Biochemist: The target is a nitroreductase from Actinomycetes, with this sequence: MASTLDVARRQTGTLQRVPVNVLEFAGNRYVVSMRGQTHWVRNLRTAERCTIRRRGRRQAYLAVELSEEQRSHIVAVYRDRWQVQRFFDQMPSSTDHPAFRLDPVENGGSHKSH

The starting minibinder has this sequence: QPQLEGETEEQRIIRVFIQIQDDVEAWLDREDEENGEDSDFDVDELRRFLLVEKGYSESDIRFFFKVMFGDD

Backbone model:
């Protein structure tokens, strides 16, 4: 199902919206860059939060950049889950695919019973 | 999309992927302005936009959707 990510631009504060494939693995949510230190990656590092839109719904997250060891593991899971080895073969460096864990932001009037 | 001089097919695939990503981001911004932020975008409409208006090949579009939306 298609998802998009909103993140504040580090220089202007306006929102950048990009397509994402949110990986759900072992009870956590992750996003992976396909192509290095893109604008949304740099923006997400600075903002440390984003919103995911899916099926007309929005959920806010804190974004935690993964360590190299965690990143390597999650990238392999992502690659294998969707069988996209061909893309990753073209960009084999560990720095090509930064990854973040997305932790839900709690709200006082939460709708946690999804 | 044709290969550039000195470009491998693999390099072309990545270059076209990046071009599609830019067009999808612009398309999403326009959808928000026209239809409101709370509406779902229509995946079939996006595929048609990329195929008909932008002229990408079906295989390059399929690869983008596989990588970026988990569609197969």
């Amino acid at each position: 199902m298609a998802s998009t990510l909103d993140v504040a631009r580090r220089q202007t504060g306006t929102l950048q919206r990009v397509p994402v494939n949110v990986l759900e693995f072992a009870g956590n949510r992750y996003v992976v860059s396909m192509r290095g230190q893109t604008h949304w990656v740099r923006n997400l590092r600075t903002a440390e939060r984003c919103t995911i839109r899916r099926r007309g719904r929005r959920q806010a997250y804190l974004a935690v950049e993964l360590s190299e060891e965690q990143r390597s593991h999650i990238v392999a899971v992502y690659r294998d889950r969707w069988q996209v080895q061909r893309f990753f073969d073209q960009m084999p460096s560990s720095t090509d695919h930064p990854a973040f864990r997305l932790d839900p932001v709690e709200n006082g009037g939460s709708h946690k019973s999804h | 999309q044709p290969q550039l001089e000195g470009e491998t097919e693999e390099q072309r695939i990545i270059r076209v992927f990046i071009q599609i990503q830019d067009d999808v981001e612009a398309w999403l911004d326009r959808e928000d302005e026209e239809n409101g932020e709370d509406s779902d975008f229509d995946v079939d409409e996006l595929r048609r936009f990329l195929l008909v208006e932008k002229g990408y090949s079906e295989s390059d579009i399929r690869f983008f959707f596989k990588v970026m939306f988990g569609d197969d």

Structural biologist: Every structure and effect here is a computed prediction, with no experiment to confirm it.

Biochemist: What does I13R+D32E do to the binder?

Structural biologist: Both positions lie in helix 1, where I13 grazes target R86 and D32 forms salt bridges with target R17 and R53. The predicted effect is neutral, so the start remains the best design so far. R13 finds no lasting partner, while E32 keeps the same bridges, presumably because a longer acid can still reach those flexible arginines.

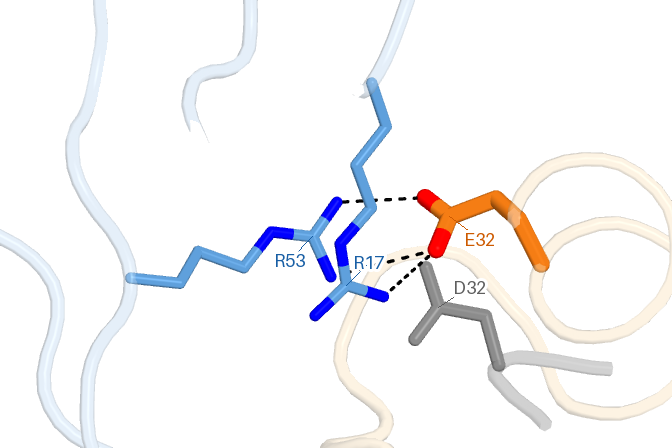
Binder D32E is shown with target R17 and R53, with the old side chain gray, the new one orange and target residues blue. Only one of the repeated predictions is pictured each time, with dashes for its possible hydrogen bonds; only those that persist from model to model count as bonds in the text.

Biochemist: How about V67I, in helix 3?

Structural biologist: V67 rests against target M34 and V84, and its backbone hydrogen-bonds to target N21 and Y78. Essentially no change is predicted, and valine stays. Isoleucine preserves those contacts and also reaches target F87, so there seems to be room for an extra methyl group but little reward for it.

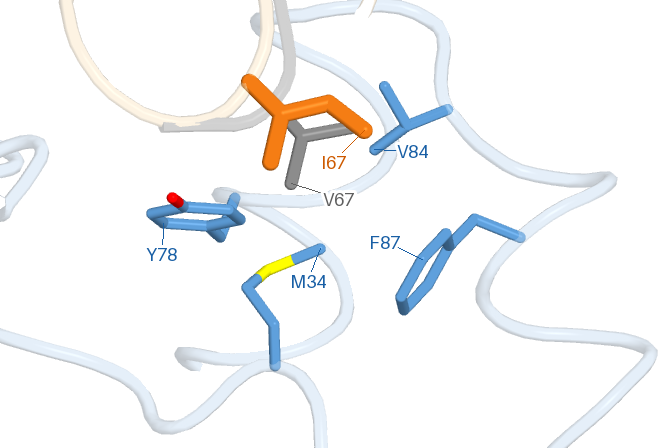
Binder V67I appears among target M34, Y78, V84 and F87.

Biochemist: What happens with I18Y?

Structural biologist: I18, in helix 1, lies against target R35. The predicted effect is positive, making this the best design so far. Y18 touches target F87 as well as R35, and several contacts shift elsewhere. An aromatic ring probably spans the gap between the arginine and the phenylalanine better than a short, branched side chain does.

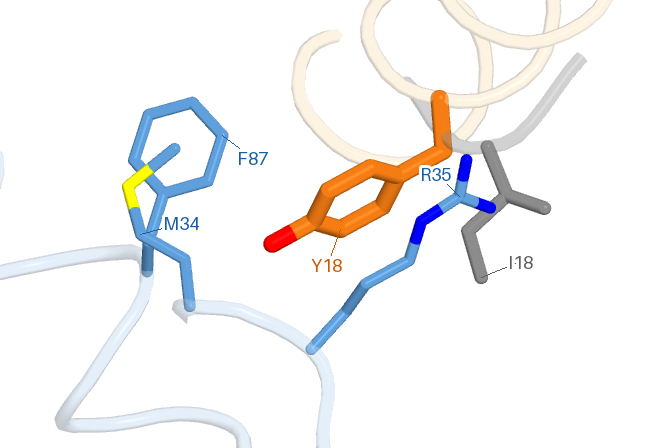
Binder I18Y is drawn with target M34, R35 and F87.

Biochemist: With Y18 in place, what about Q21R+F69Y?

Structural biologist: Q21 in helix 1 hydrogen-bonds to target R35, and F69, in the loop after helix 3, nestles against target A2 and P19. This pair has a strongly negative predicted effect and is dropped. R21 bonds to the backbone of target P19 instead, while Y69 keeps A2 but loses P19. Positive charge near R35 could be costly, as could a hydroxyl at a nonpolar contact, but the variant cannot separate them.

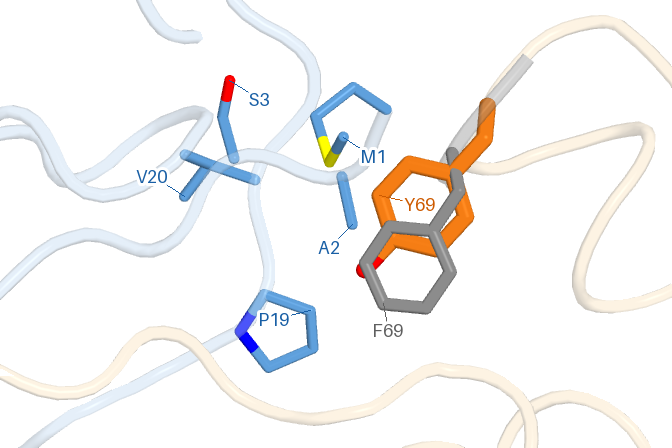
Binder F69Y is shown beside target M1, A2, S3, P19 and V20.

Biochemist: And L28K?

Structural biologist: L28, in helix 1, leans on target R17. The predicted effect is strongly negative, so leucine stays. Lysine still lies along R17, but brings its own positive charge close to the arginine's. Leucine likely suits this spot because it can cover the arginine's hydrocarbon stem without repulsion.

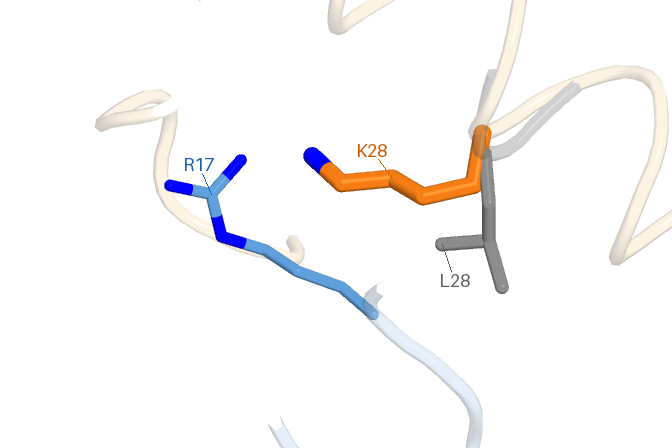
Binder L28K appears with target R17, with the old binder superimposed on the new pose.

Biochemist: How does F17D+L28Y fare?

Structural biologist: In helix 1, F17 sits against target M34 and F87, and L28 against target R17. A large negative effect is predicted, and neither replacement is kept. The binder cannot be placed reliably, so I can't describe new contacts. An acid facing a hydrophobic patch is a plausible cause, though the bulkier tyrosine may also contribute.

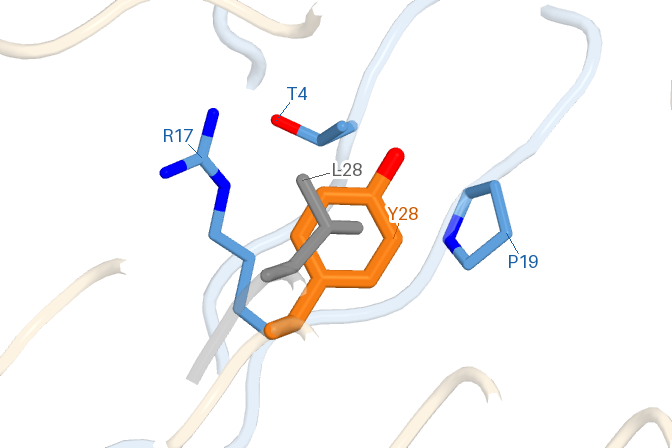
Binder L28Y is drawn with target T4, R17 and P19.

Biochemist: What about Q11S+D38V?

Structural biologist: Q11 in helix 1 only brushes target Q90, and the loop residue D38 has no consistent partner in the best design so far. The prediction hardly moves, and the pair is left behind. S11 still skims Q90, and V38 lightly touches target R53 and R58. Both positions seem peripheral in this design.

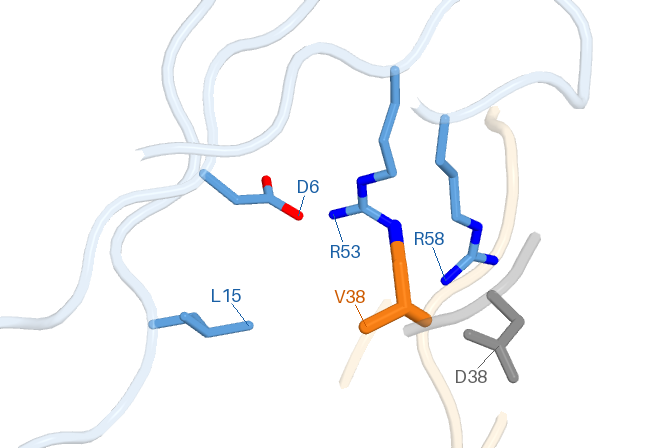
Binder D38V is shown with target D6, L15, R53 and R58, with the old binder overlaid on the new pose.

Biochemist: What does D32Y do?

Structural biologist: D32 lies against target R17 and forms salt bridges with it and R53, but is also near the target's acidic D6. The predicted effect is neutral, so aspartate remains. Y32 gives up the bridges and settles against target L15, while binder E25 gains a salt bridge to target R35. Either the original bridges are worth little overall, or the new contacts compensate.

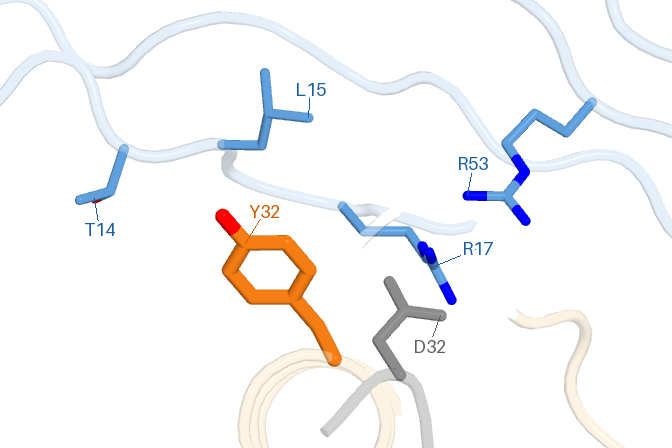
Binder D32Y appears beside target T14, L15, R17 and R53.

Biochemist: And L28P?

Structural biologist: This again replaces the leucine resting on target R17. The predicted effect is negative and large, so L28 is retained. No trustworthy arrangement of the complex emerges. Proline lacks the backbone hydrogen that a helix needs for bonding, so it may distort helix 1 as well as remove leucine's contact.

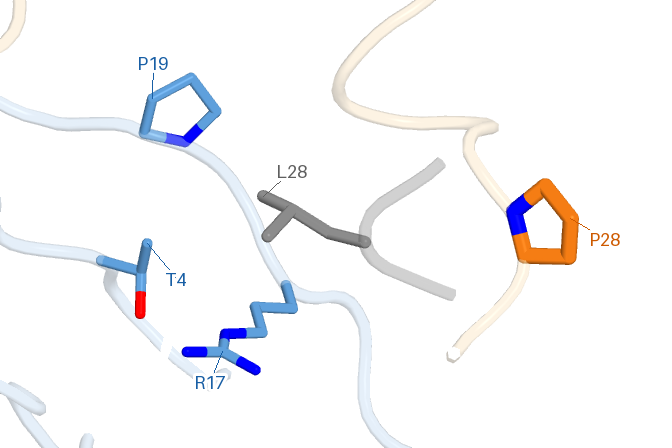
Binder L28P is shown with target T4, R17 and P19, with the variant superimposed on the earlier design's pose.

Biochemist: What happens when Y18F removes the hydroxyl?

Structural biologist: Y18 contacts target R35 and F87. The variant comes out about level, and tyrosine stays. F18 holds those contacts and adds target M34 and M91. That suggests the ring is the useful part at this position and the hydroxyl is dispensable.

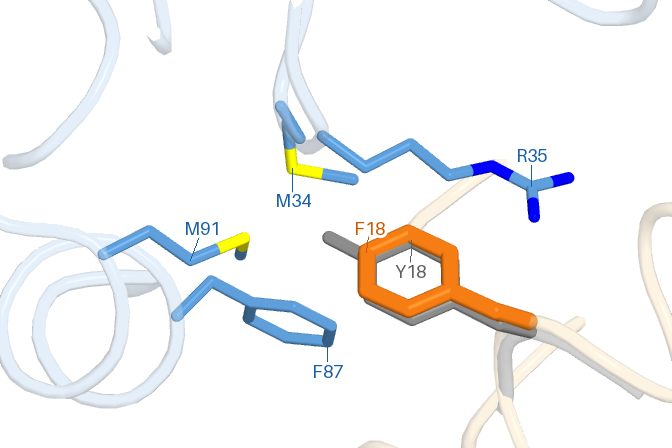
Binder Y18F is drawn among target M34, R35, F87 and M91.

Biochemist: How about G70P+D72N, in the binder's tail?

Structural biologist: Neither G70 nor D72 engages the target consistently. Here the predicted effect is positive, and both replacements join Y18 in the best design so far. P70 fits against target N21 and W82, and its backbone hydrogen-bonds to that of target M1, which N72 merely grazes. Proline may stiffen the tail while offering a nonpolar surface, but removing the charge at 72 could matter too.

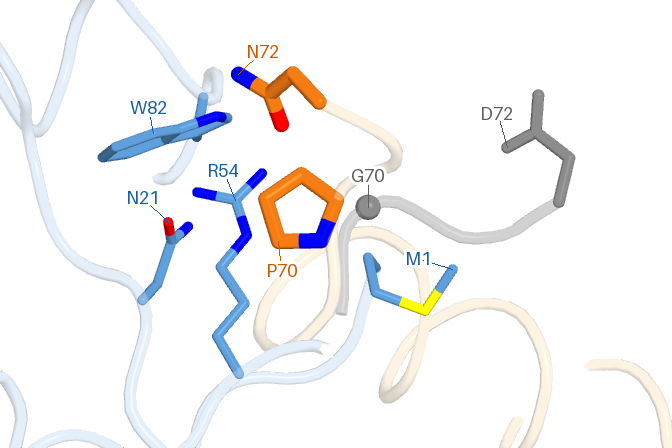
Binder G70P+D72N appears with target M1, N21, R54 and W82.

Biochemist: What does F64W do on that background?

Structural biologist: F64, in helix 3, touches target P19. A positive effect is predicted, so W64 is carried forward. It touches the same proline, while binder F41 gains contact with target T4 and R17 and some other contacts disappear. The broader ring may cover P19 better, though the contacts alone don't explain the gain.

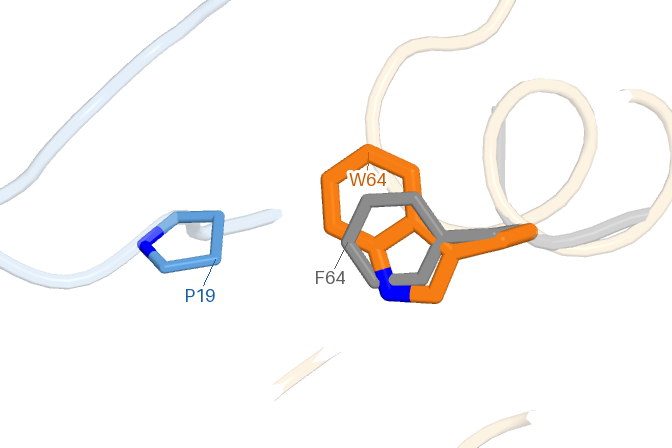
Binder F64W is shown next to target P19.

Biochemist: And V24W?

Structural biologist: V24 also meets target P19, from helix 1. The predicted effect is strongly negative, and valine is kept. W24 reaches target T4 as well as P19, but binder L28 loses T4 and binder D32 loses its bridge to target R53. I suspect the large ring crowds this stretch of helix and unsettles its neighbours.

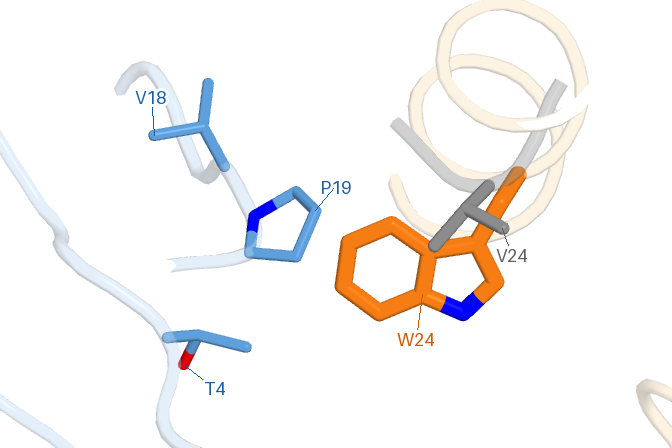
Binder V24W is drawn with target T4, V18 and P19.

Biochemist: What comes of Y18K?

Structural biologist: Y18 spans target R35 and F87. Its replacement has a large negative predicted effect, so tyrosine remains. K18 retains R35 but misses F87, and nearby the binder's I14 and V67 lose touch with target R86 and V84, respectively. Like isoleucine, lysine lacks the ring that seems useful here, and its charge probably makes it a poor neighbour for arginine.

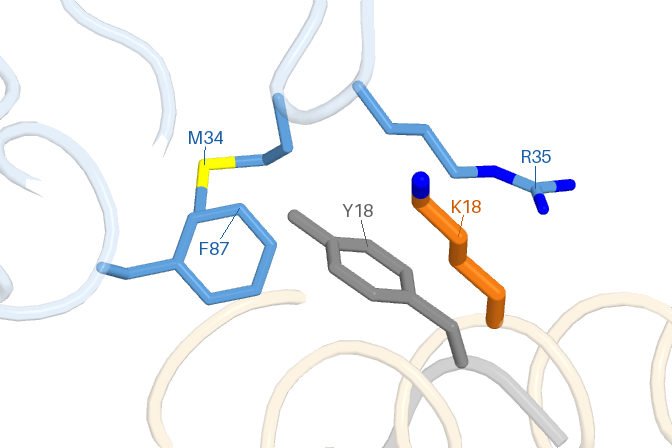
Binder Y18K appears with target M34, R35 and F87.

Biochemist: How does D32E+F69L turn out?

Structural biologist: D32 pairs with target R17 and R53, and F69 lies against target A2 and P19. Together the replacements give a strongly negative predicted effect and are discarded. E32 maintains the salt bridges, whereas L69 loses P19, just as Y69 does. Since D32E is tolerated in another pairing, suspicion falls on F69L, although no variant changes position 69 alone.

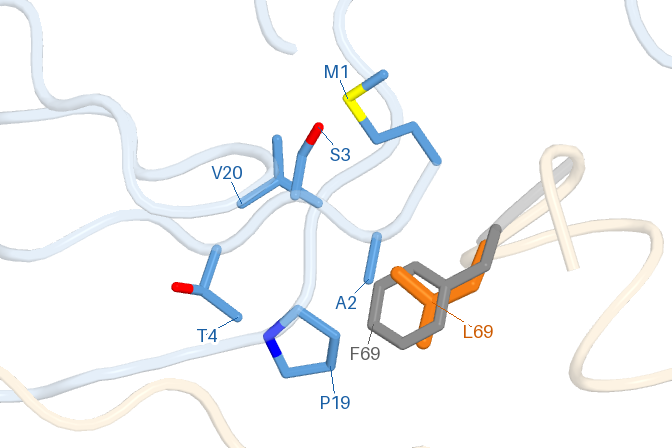
Binder F69L is shown among target M1, A2, S3, T4, P19 and V20.

Biochemist: What about E10Y?

Structural biologist: E10, early in helix 1, lies along target R86 and forms a salt bridge with it. No appreciable effect is predicted, so glutamate stays. Y10 rests on the same arginine without the bridge. The charge pair may contribute little, or the ring's contact may make up for it.

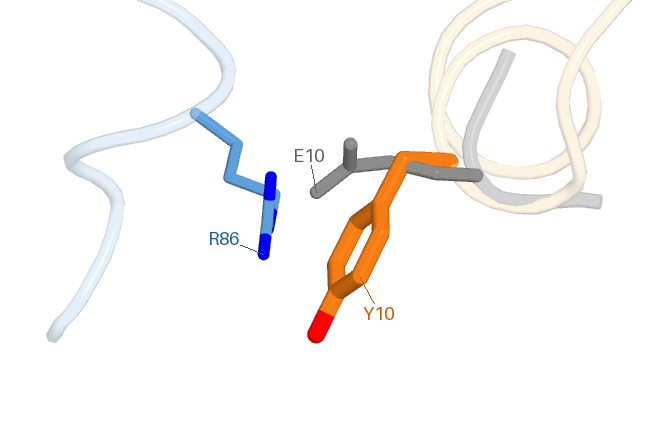
Binder E10Y is drawn beside target R86.

Biochemist: And E25I+D32M?

Structural biologist: In helix 1, E25 touches target V18 and P19, while D32 bridges to target R17 and R53 near the like-charged D6. The predicted effect is positive, and both replacements are kept. I25 contacts the same valine and proline, M32 lies along R17, and the binder's loop residues E37 and D38 rearrange their hydrogen bonds. Isoleucine plausibly suits its nonpolar partners better, and methionine avoids repulsion from D6, but neither can be credited separately.

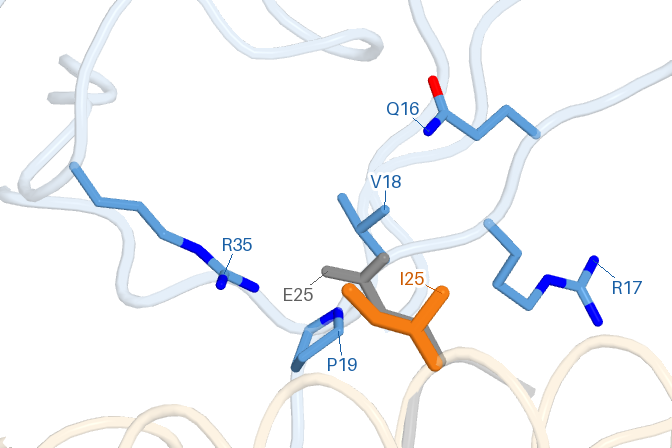
Binder E25I appears with target Q16, R17, V18, P19 and R35.

Biochemist: Which design is best overall?

Structural biologist: The one carrying I18Y+E25I+D32M+F64W+G70P+D72N. Relative to the start, the predicted effect is strongly positive, and the interface is modelled with confidence. Its sequence is: QPQLEGETEEQRIIRVFYQIQDDVIAWLDREMEENGEDSDFDVDELRRFLLVEKGYSESDIRFWFKVMFPDN

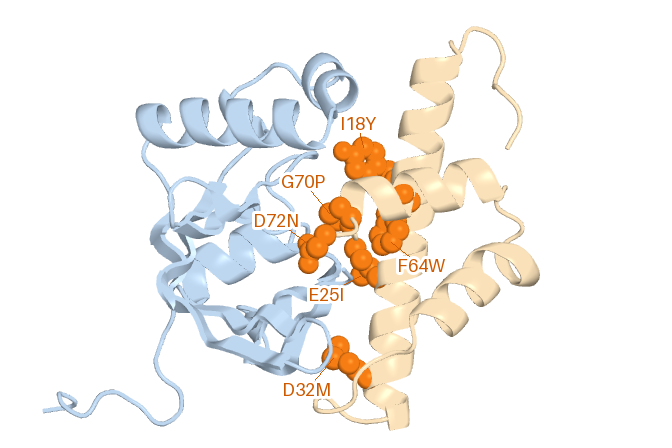
The whole final complex is shown with the target pale blue, the binder pale orange and side chains that differ from the start as orange spheres.

Biochemist: So what does this target want from a binder?

Structural biologist: The predictions favor nonpolar coverage of two areas. At target M34, R35 and F87, the binder uses I14, F17, F63 and an aromatic ring at 18, either tyrosine or phenylalanine. Around target R17, V18 and P19, it uses a compact valine at 24, leucine at 28, tryptophan at 64, methionine at 68 and phenylalanine at 69. Binder I25 and M32 are favored as a pair, as are P70 and N72, with the proline extending the interface to target W82. Salt bridges from binder positions 10 and 32 appear replaceable.

The predictions argue against lysine at 18 or 28, beside the target's arginines, against proline at 28 within the helix, and against tryptophan's bulk at 24. Replacing binder F17 or F69 also looks risky, though that evidence comes only from paired replacements.